# Reading a nanobody interface on a PepSY domain

The binder covers a surface made of two short helical stretches, the loop between them, a segment near the N-terminus and a spot on one strand. This surface belongs to a PepSY domain-containing protein from Xanthomonadaceae, and the binder is a 113-residue nanobody.

Target sequence: MHETTNFDSAAWKSQRGAKPLDNQRGAMVPALANLISEGMPRADVIGVLGEPDSSDAAKGVDVYELGVSDAGIDEEYYEVRYQDGRVASRRWSRR

Starting nanobody: EVQLVESGGGVVQPGGSLRLSCVASRISIKDHFMAWYRQTPGNQRDWLATISPEGIARYADSVKGRFTVSRDNAKNTVYLQMNSLRPEDTALYYCRDLTLGYWGQGTLVTVSS

Predicted starting complex, target first:
Amino acid sequence: MHETTNFDSAAWKSQRGAKPLDNQRGAMVPALANLISEGMPRADVIGVLGEPDSSDAAKGVDVYELGVSDAGIDEEYYEVRYQDGRVASRRWSRR
Amino acid sequence: EVQLVESGGGVVQPGGSLRLSCVASRISIKDHFMAWYRQTPGNQRDWLATISPEGIARYADSVKGRFTVSRDNAKNTVYLQMNSLRPEDTALYYCRDLTLGYWGQGTLVTVSS
């Protein structure tokens, strides 16, 4: 059951710039936990997820906006941190 | 129902070689990022290699130089050639479609003297 994920790269990429209430990425985040893995080069992550909504090159962090949570309160973000050009950690956060 | 089916696993001595195949059905993988992972008991699945739609391959440091990923889009298949195998390569090996997020069922590789 867990192995029948609904991640879709094109659907994910089409949400870039969407208004927070319209952004559908949040529903796909459970599928990302095993998709974006430690050690993956940033080029491969960009190939799969597309350009991040924002980046902090000094800290090595790319940020993907997920829209508003299911509760309708906080905006959520998927953050990918890189070290030496490879995924070091990922974080699902609220702000 | 989309399926990814790995094959080619087995028992091999240290220093040996195996070639794994991953055949996709009900989707075309020609425009997809495909990857290989492996898993040992009690651990998360470790990323090993990615191959882009254009055929650009990237590898985890632990397998670089020993493993080669390739694709044959006409056969809807991705391969993992594993050379110079070591006991620590013993694992369940999984193919994954990164573009649509599907996993295969896995094929077991055992490296033992």

All structures and changes in binding here come from computation, not experiment. Numbering runs sequentially along each chain and follows no antibody scheme. Every substitution is made in the binder, and each design is compared with the parent sequence, meaning the best one so far.

## CDR2 and the target's Asp44

Q: What happens with isoleucine in place of Thr50 in CDR2 and glutamine in place of Gly101 in CDR3?

A: Predicted affinity is far lower. In the parent, Thr50 rests against the target's Asp44, and Gly101 only grazes its Phe7. The new design has no reliable binding pose, so neither substitution can be singled out.

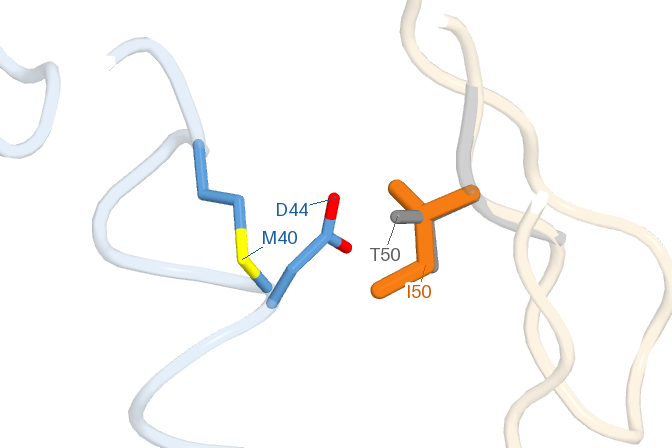
Isoleucine in place of Thr50, overlaid on the parent's pose near Met40 and Asp44, with the old side chain gray, the new one orange and target residues blue. The close-ups each come from a single predicted structure, whose polar contacts are dashed; the text goes by what most predictions agree on, which may be fewer bonds.

Q: How does methionine in place of Phe33 in CDR1 fare alongside asparagine in place of Arg58 in CDR2?

A: The design ranks lower. Met33 keeps phenylalanine's contacts with the target's Gly47 and Val48 and adds Asp44. Asn58 hydrogen-bonds to Asp44, where arginine forms a salt bridge. The binder's Asp61 also loses its salt bridge to the target's Arg86, a loss that may outweigh new contacts from framework residues Tyr37 and Trp47.

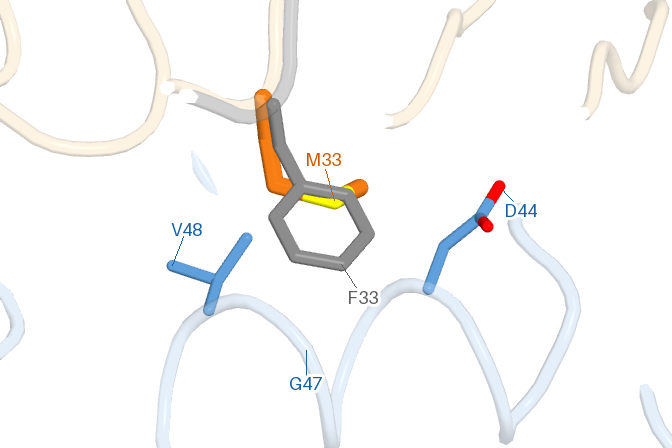
Methionine in place of Phe33, with the target's Asp44, Gly47 and Val48.

Q: What about histidine in place of Arg58, with lysine in place of Leu100 in CDR3?

A: Predicted affinity is higher, and this becomes the parent sequence. His58 still lies against the target's Pro41 and Asp44, trading the salt bridge for a hydrogen bond. Lys100 keeps leucine's contact with the target's Asp8 and adds a salt bridge. Both sites now offer a polar partner to an acid, but their contributions cannot be separated.

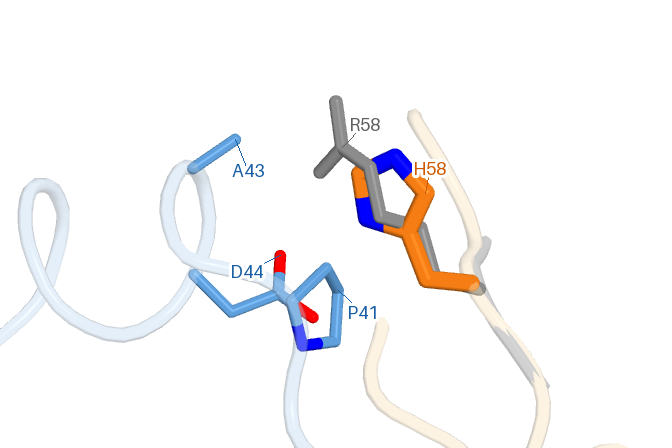
Histidine in place of Arg58, with the target's Pro41, Ala43 and Asp44.

## Contacts along the target's helices

Q: What follows from valine in place of Leu98 and asparagine in place of Thr99, both in CDR3?

A: The pair is expected to reduce affinity sharply. Val98 touches the target's Leu35 as well as Val48, and Asn99 preserves the backbone hydrogen bond to its Ser9. Elsewhere in the binder, Thr50 gains a hydrogen bond to Asp44 while Lys100 stops packing against Asp8. These small shifts do not explain so large a drop.

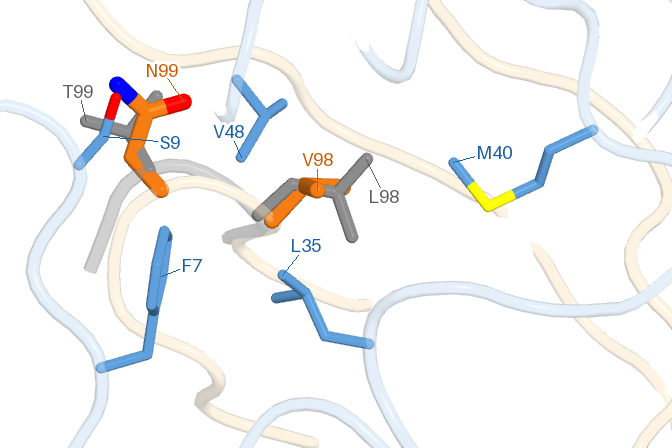
Valine in place of Leu98 and asparagine in place of Thr99, with the target's Ser9, Leu35 and Val48.

Q: What does proline in place of Thr50 do by itself?

A: It is predicted to be very harmful. Threonine's contact with the target's Asp44 gives way to a complex that cannot be modelled with confidence. Proline lacks a hydroxyl and constrains the backbone, so either the local fit or the nanobody's own structure may suffer.

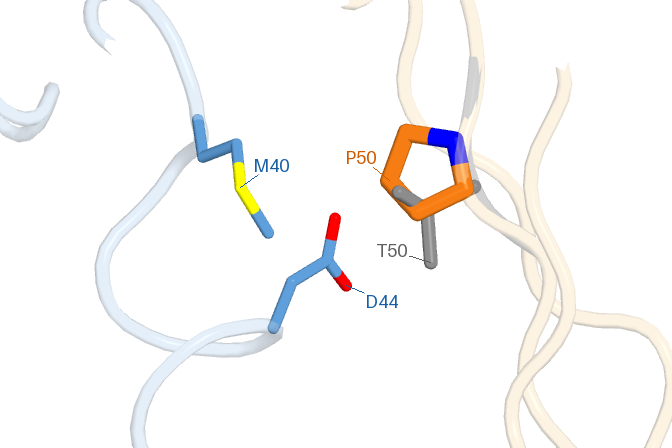
Proline in place of Thr50, overlaid on the parent's pose near the target's Met40 and Asp44.

Q: What if methionine in place of Phe33 is paired with asparagine in place of Thr99?

A: The design ranks about level with the parent, which stays. Met33 holds the target's Val48 and exchanges Gly47 for Asp44, while Asn99 keeps threonine's contacts with Ser9. Since both seem tolerable here, suspicion for the earlier drops shifts toward the binder's Asn58 and Val98.

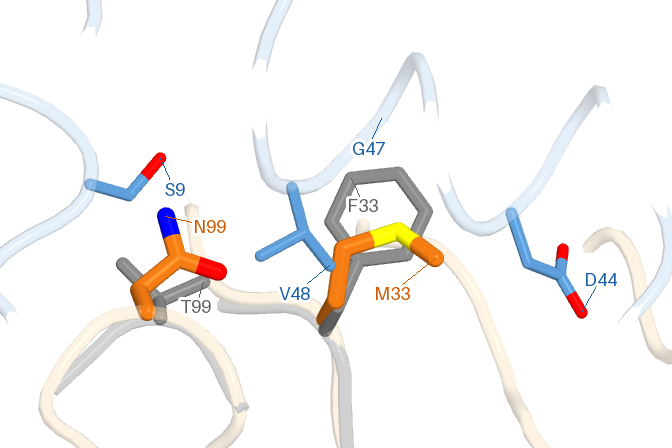
Methionine in place of Phe33 and asparagine in place of Thr99, with the target's Ser9, Asp44, Gly47 and Val48.

Q: How do isoleucine in place of Phe33 and glycine in place of Lys100 fare?

A: Predicted affinity is much lower. The parent's ring covers the target's Gly47 and Val48, and its lysine pairs with Asp8, but no dependable pose emerges here. Glycine removes a side chain and loosens the backbone, which could unsettle CDR3, although isoleucine may share the blame.

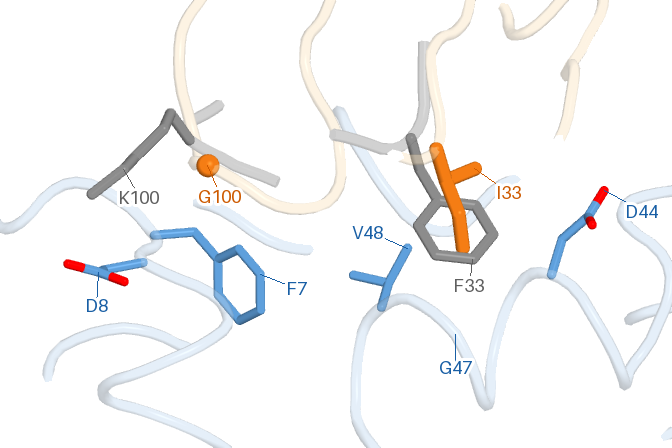
Isoleucine in place of Phe33 and glycine in place of Lys100, with the target's Asp8, Gly47 and Val48.

Q: And leucine in place of Phe33, with isoleucine in place of Leu98?

A: This design ranks far lower. Both original residues touch the target's Val48, and with both replaced the pose is uncertain. The new side chains are still hydrophobic, which suggests that shape also matters on this patch.

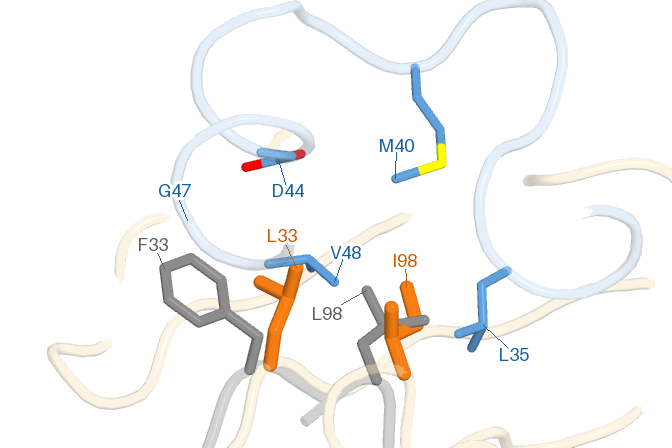
Leucine in place of Phe33 and isoleucine in place of Leu98, with the target's Leu35, Gly47 and Val48.

## Around the target's Arg86 and Ser9

Q: What is the effect of glutamine in place of Tyr59 in CDR2?

A: It is predicted to be harmless, with no clear gain, and is not kept. Both residues hydrogen-bond to the target's Arg86 through their backbone, which probably explains why the ring is dispensable.

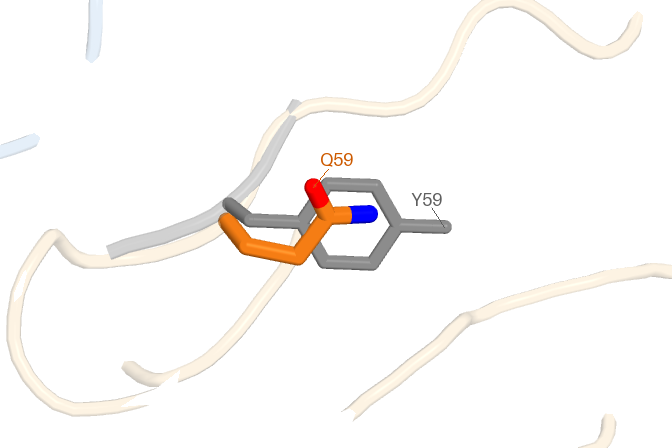
Glutamine in place of Tyr59, with no target residue close enough to draw.

Q: What comes of arginine in place of Thr50 and tryptophan in place of Thr99?

A: Together they are expected to reduce affinity greatly. The threonines sit against the target's Asp44 and Ser9, respectively, and their replacements yield no trustworthy pose. Arginine could in principle pair with the acid, but either bulky newcomer may lack room.

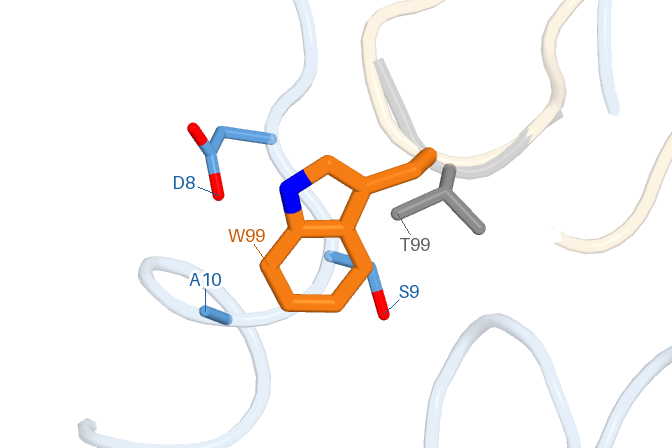
Tryptophan in place of Thr99, overlaid on the parent's pose near the target's Asp8, Ser9 and Ala10.

Q: What does serine in place of Thr99 do alone?

A: It is expected to enhance affinity and joins the parent sequence. Ser99 keeps the backbone hydrogen bond to the target's Ser9 but no longer packs against it, while the binder's Arg96 gains contact with the target's Asn34. Dropping a methyl group may let CDR3 settle more comfortably.

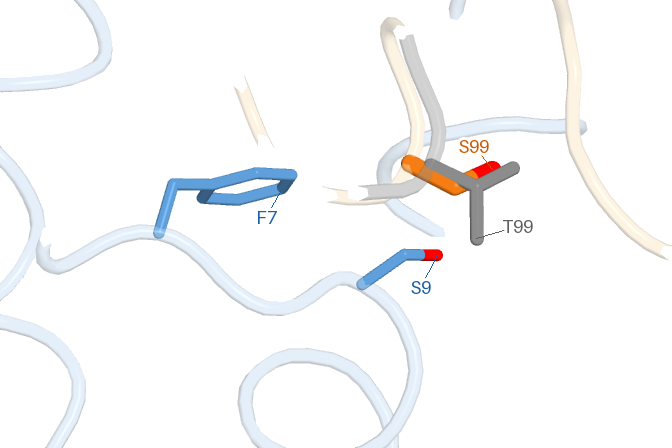
Serine in place of Thr99, with the target's Phe7 and Ser9.

Q: How does aspartate in place of Thr50 combine with leucine in place of Tyr59?

A: Predicted affinity is far lower. The parent's contacts with the target's Asp44 and Arg86 cannot be followed, because the new pose is unreliable. Aspartate could repel Asp44, but nonpolar and positive replacements at binder position 50 also accompany large drops, suggesting a more specific need for threonine.

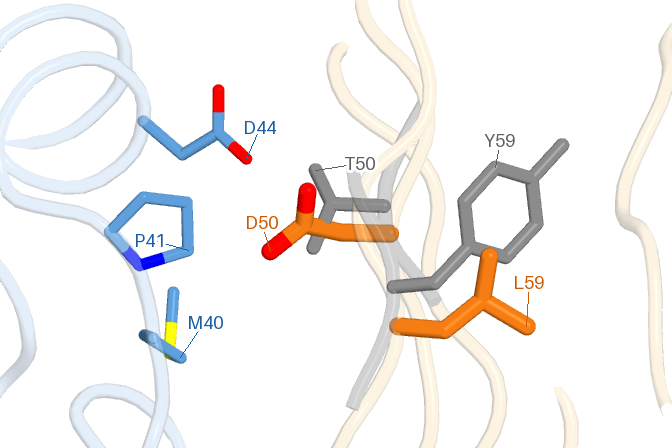
Aspartate in place of Thr50 and leucine in place of Tyr59, with the target's Met40, Pro41 and Asp44.

Q: What changes with phenylalanine in place of Lys100?

A: Predicted affinity is about the same, and lysine stays. Phe100 gives up the salt bridge but still lies against the target's Asp8 and adds a backbone hydrogen bond to its Phe7. The binder's Tyr37, Arg96 and Leu98 each lose a contact with the target's Asn34 or Leu35. A positive charge at this position thus appears optional.

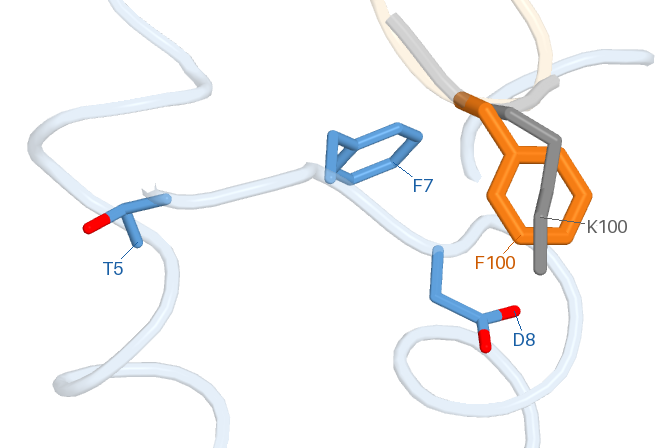
Phenylalanine in place of Lys100, with the target's Thr5, Phe7 and Asp8.

## The CDRs and the target's Leu35 and Val48

Q: Where do isoleucine in place of Tyr59 and methionine in place of Leu98 leave the design?

A: It ranks lower. Ile59 loses the backbone hydrogen bond and only brushes the target's Arg86. Met98 keeps the target's Leu35 but exchanges Val48 for Met40. The binder's Tyr37 also loses its hydrogen bond to the target's Ser37, and Arg96 its packing against Asn34. Either substitution could be responsible.

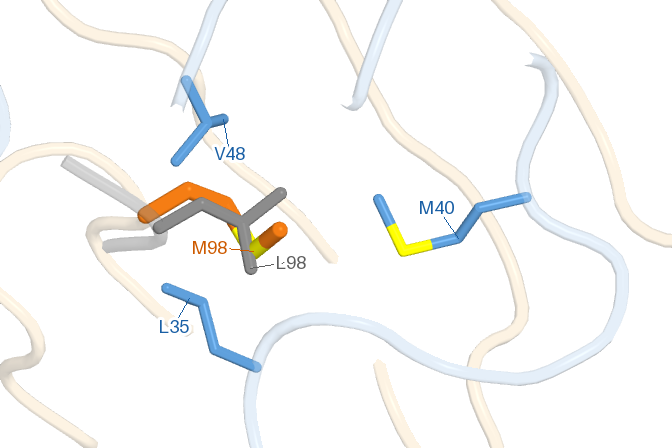
Methionine in place of Leu98, with the target's Leu35, Met40 and Val48.

Q: What results from tyrosine in place of Phe33 and leucine in place of Arg96 in CDR3?

A: The pair is predicted to be helpful and is carried forward. Tyr33 covers the target's Gly47 and Val48 as phenylalanine does. Leu96 gives up arginine's contacts with the target's Asn34, including a hydrogen bond, but stays against Leu35. The binder's Trp103 now meets both residues, and Lys100 gains a backbone hydrogen bond to the target's Asn6, though Trp47 leaves the target's Ser37. A more hydrophobic cover for Leu35 may explain the gain.

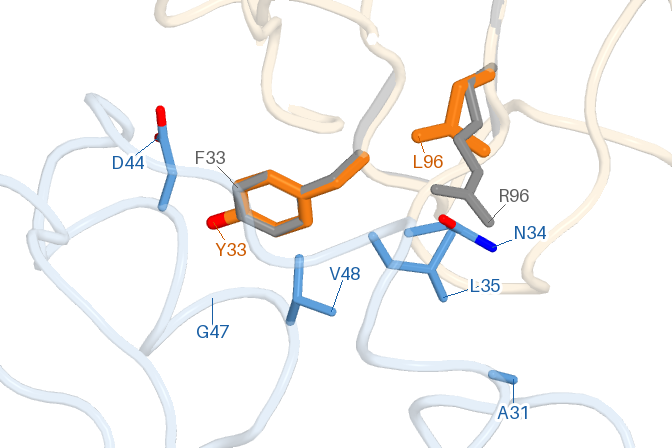
Tyrosine in place of Phe33 and leucine in place of Arg96, with the target's Asn34, Leu35, Gly47 and Val48.

Q: What about phenylalanine in place of Tyr33 and threonine in place of Ser99?

A: The ranking hardly moves, so the parent stays. Phe33 makes the same contacts as tyrosine, and Thr99 packs against the target's Ser9 again, while the binder's Leu96 and Trp103 lose touch with Leu35. This hints that Leu96 drives the preceding gain and that serine's advantage depends on context, though neither point is tested alone.

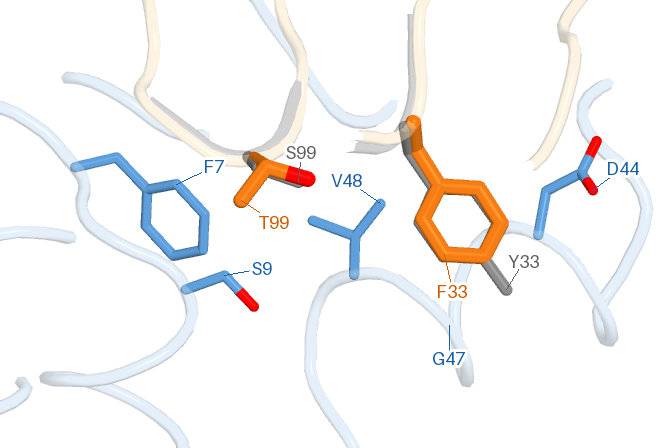
Phenylalanine in place of Tyr33 and threonine in place of Ser99, with the target's Ser9, Gly47 and Val48.

Q: What does histidine in place of Tyr102 in CDR3 do?

A: It is predicted to be neutral and is not adopted. Tyrosine only skims the target's Asn6, and histidine makes no lasting contact, so little seems to be at stake. The binder's Trp103 loses its contact with Leu35 without evident cost.

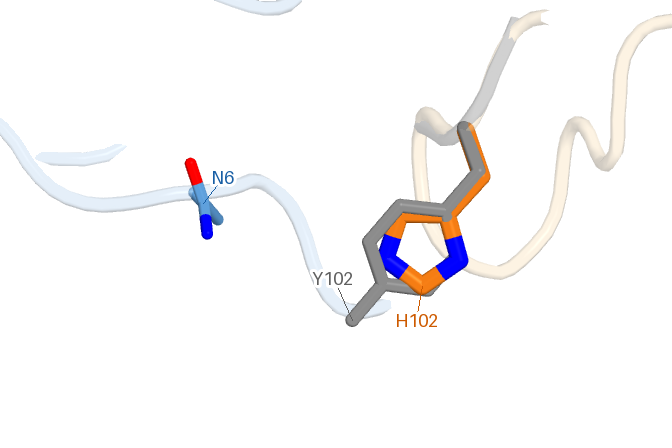
Histidine in place of Tyr102, with the target's Asn6.

Q: How do isoleucine in place of Tyr33 and tyrosine in place of Lys100 fare?

A: Predicted affinity is lower. Ile33 still touches the target's Gly47 and Val48. Tyr100 rests on Asp8 but loses the salt bridge and the hydrogen bond to Asn6. The binder's Trp103 leaves Leu35, while Thr50 gains a hydrogen bond to Asp44. Since phenylalanine is tolerated at position 100, lost charge alone is an unlikely explanation, and isoleucine may fit less well than a ring.

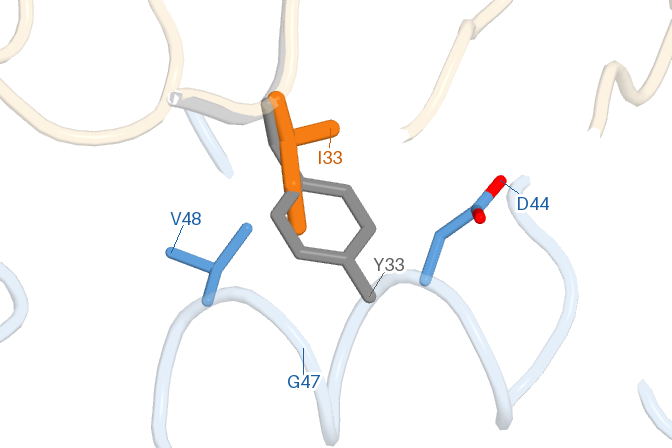
Isoleucine in place of Tyr33, with the target's Asp44, Gly47 and Val48.

## The whole interface

The best design carries Tyr33, His58, Leu96, Ser99 and Lys100. It ranks far higher than the starting nanobody, and its interface is predicted with confidence.

Final nanobody: EVQLVESGGGVVQPGGSLRLSCVASRISIKDHYMAWYRQTPGNQRDWLATISPEGIAHYADSVKGRFTVSRDNAKNTVYLQMNSLRPEDTALYYCLDLSKGYWGQGTLVTVSS

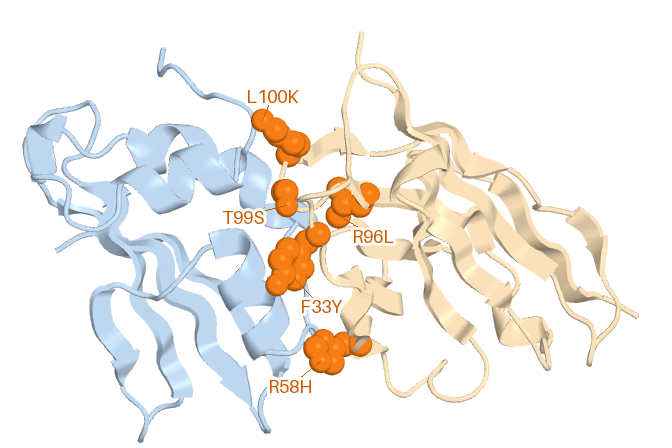
The final complex, with the target pale blue, the binder pale orange and side chains that differ from the start as orange spheres.

The predictions favor a hydrophobic cover for the target's Leu35, Gly47 and Val48, supplied by an aromatic ring at binder position 33, leucines at 96 and 98, and Trp103. The target's Asp44 is best met by Thr50 and a hydrogen-bonding His58. Along the target's N-terminal segment, the predictions favor a small residue at 99, bonding to Ser9 through its backbone, and a sizeable one at 100 against Asp8, either lysine or phenylalanine.

The binder's Tyr37 and Trp47 hold the target's stretch from Leu35 to Pro41, while Asp61 and the backbone of residue 59 engage its Arg86. Of these, only position 59 is varied, and it accepts glutamine.

The predictions argue most against replacing Thr50 or Leu98. They also discourage isoleucine or leucine at 33 and 59, tryptophan at 99 and glycine at 100. Apart from proline at 50, these warnings all rest on paired substitutions and remain tentative.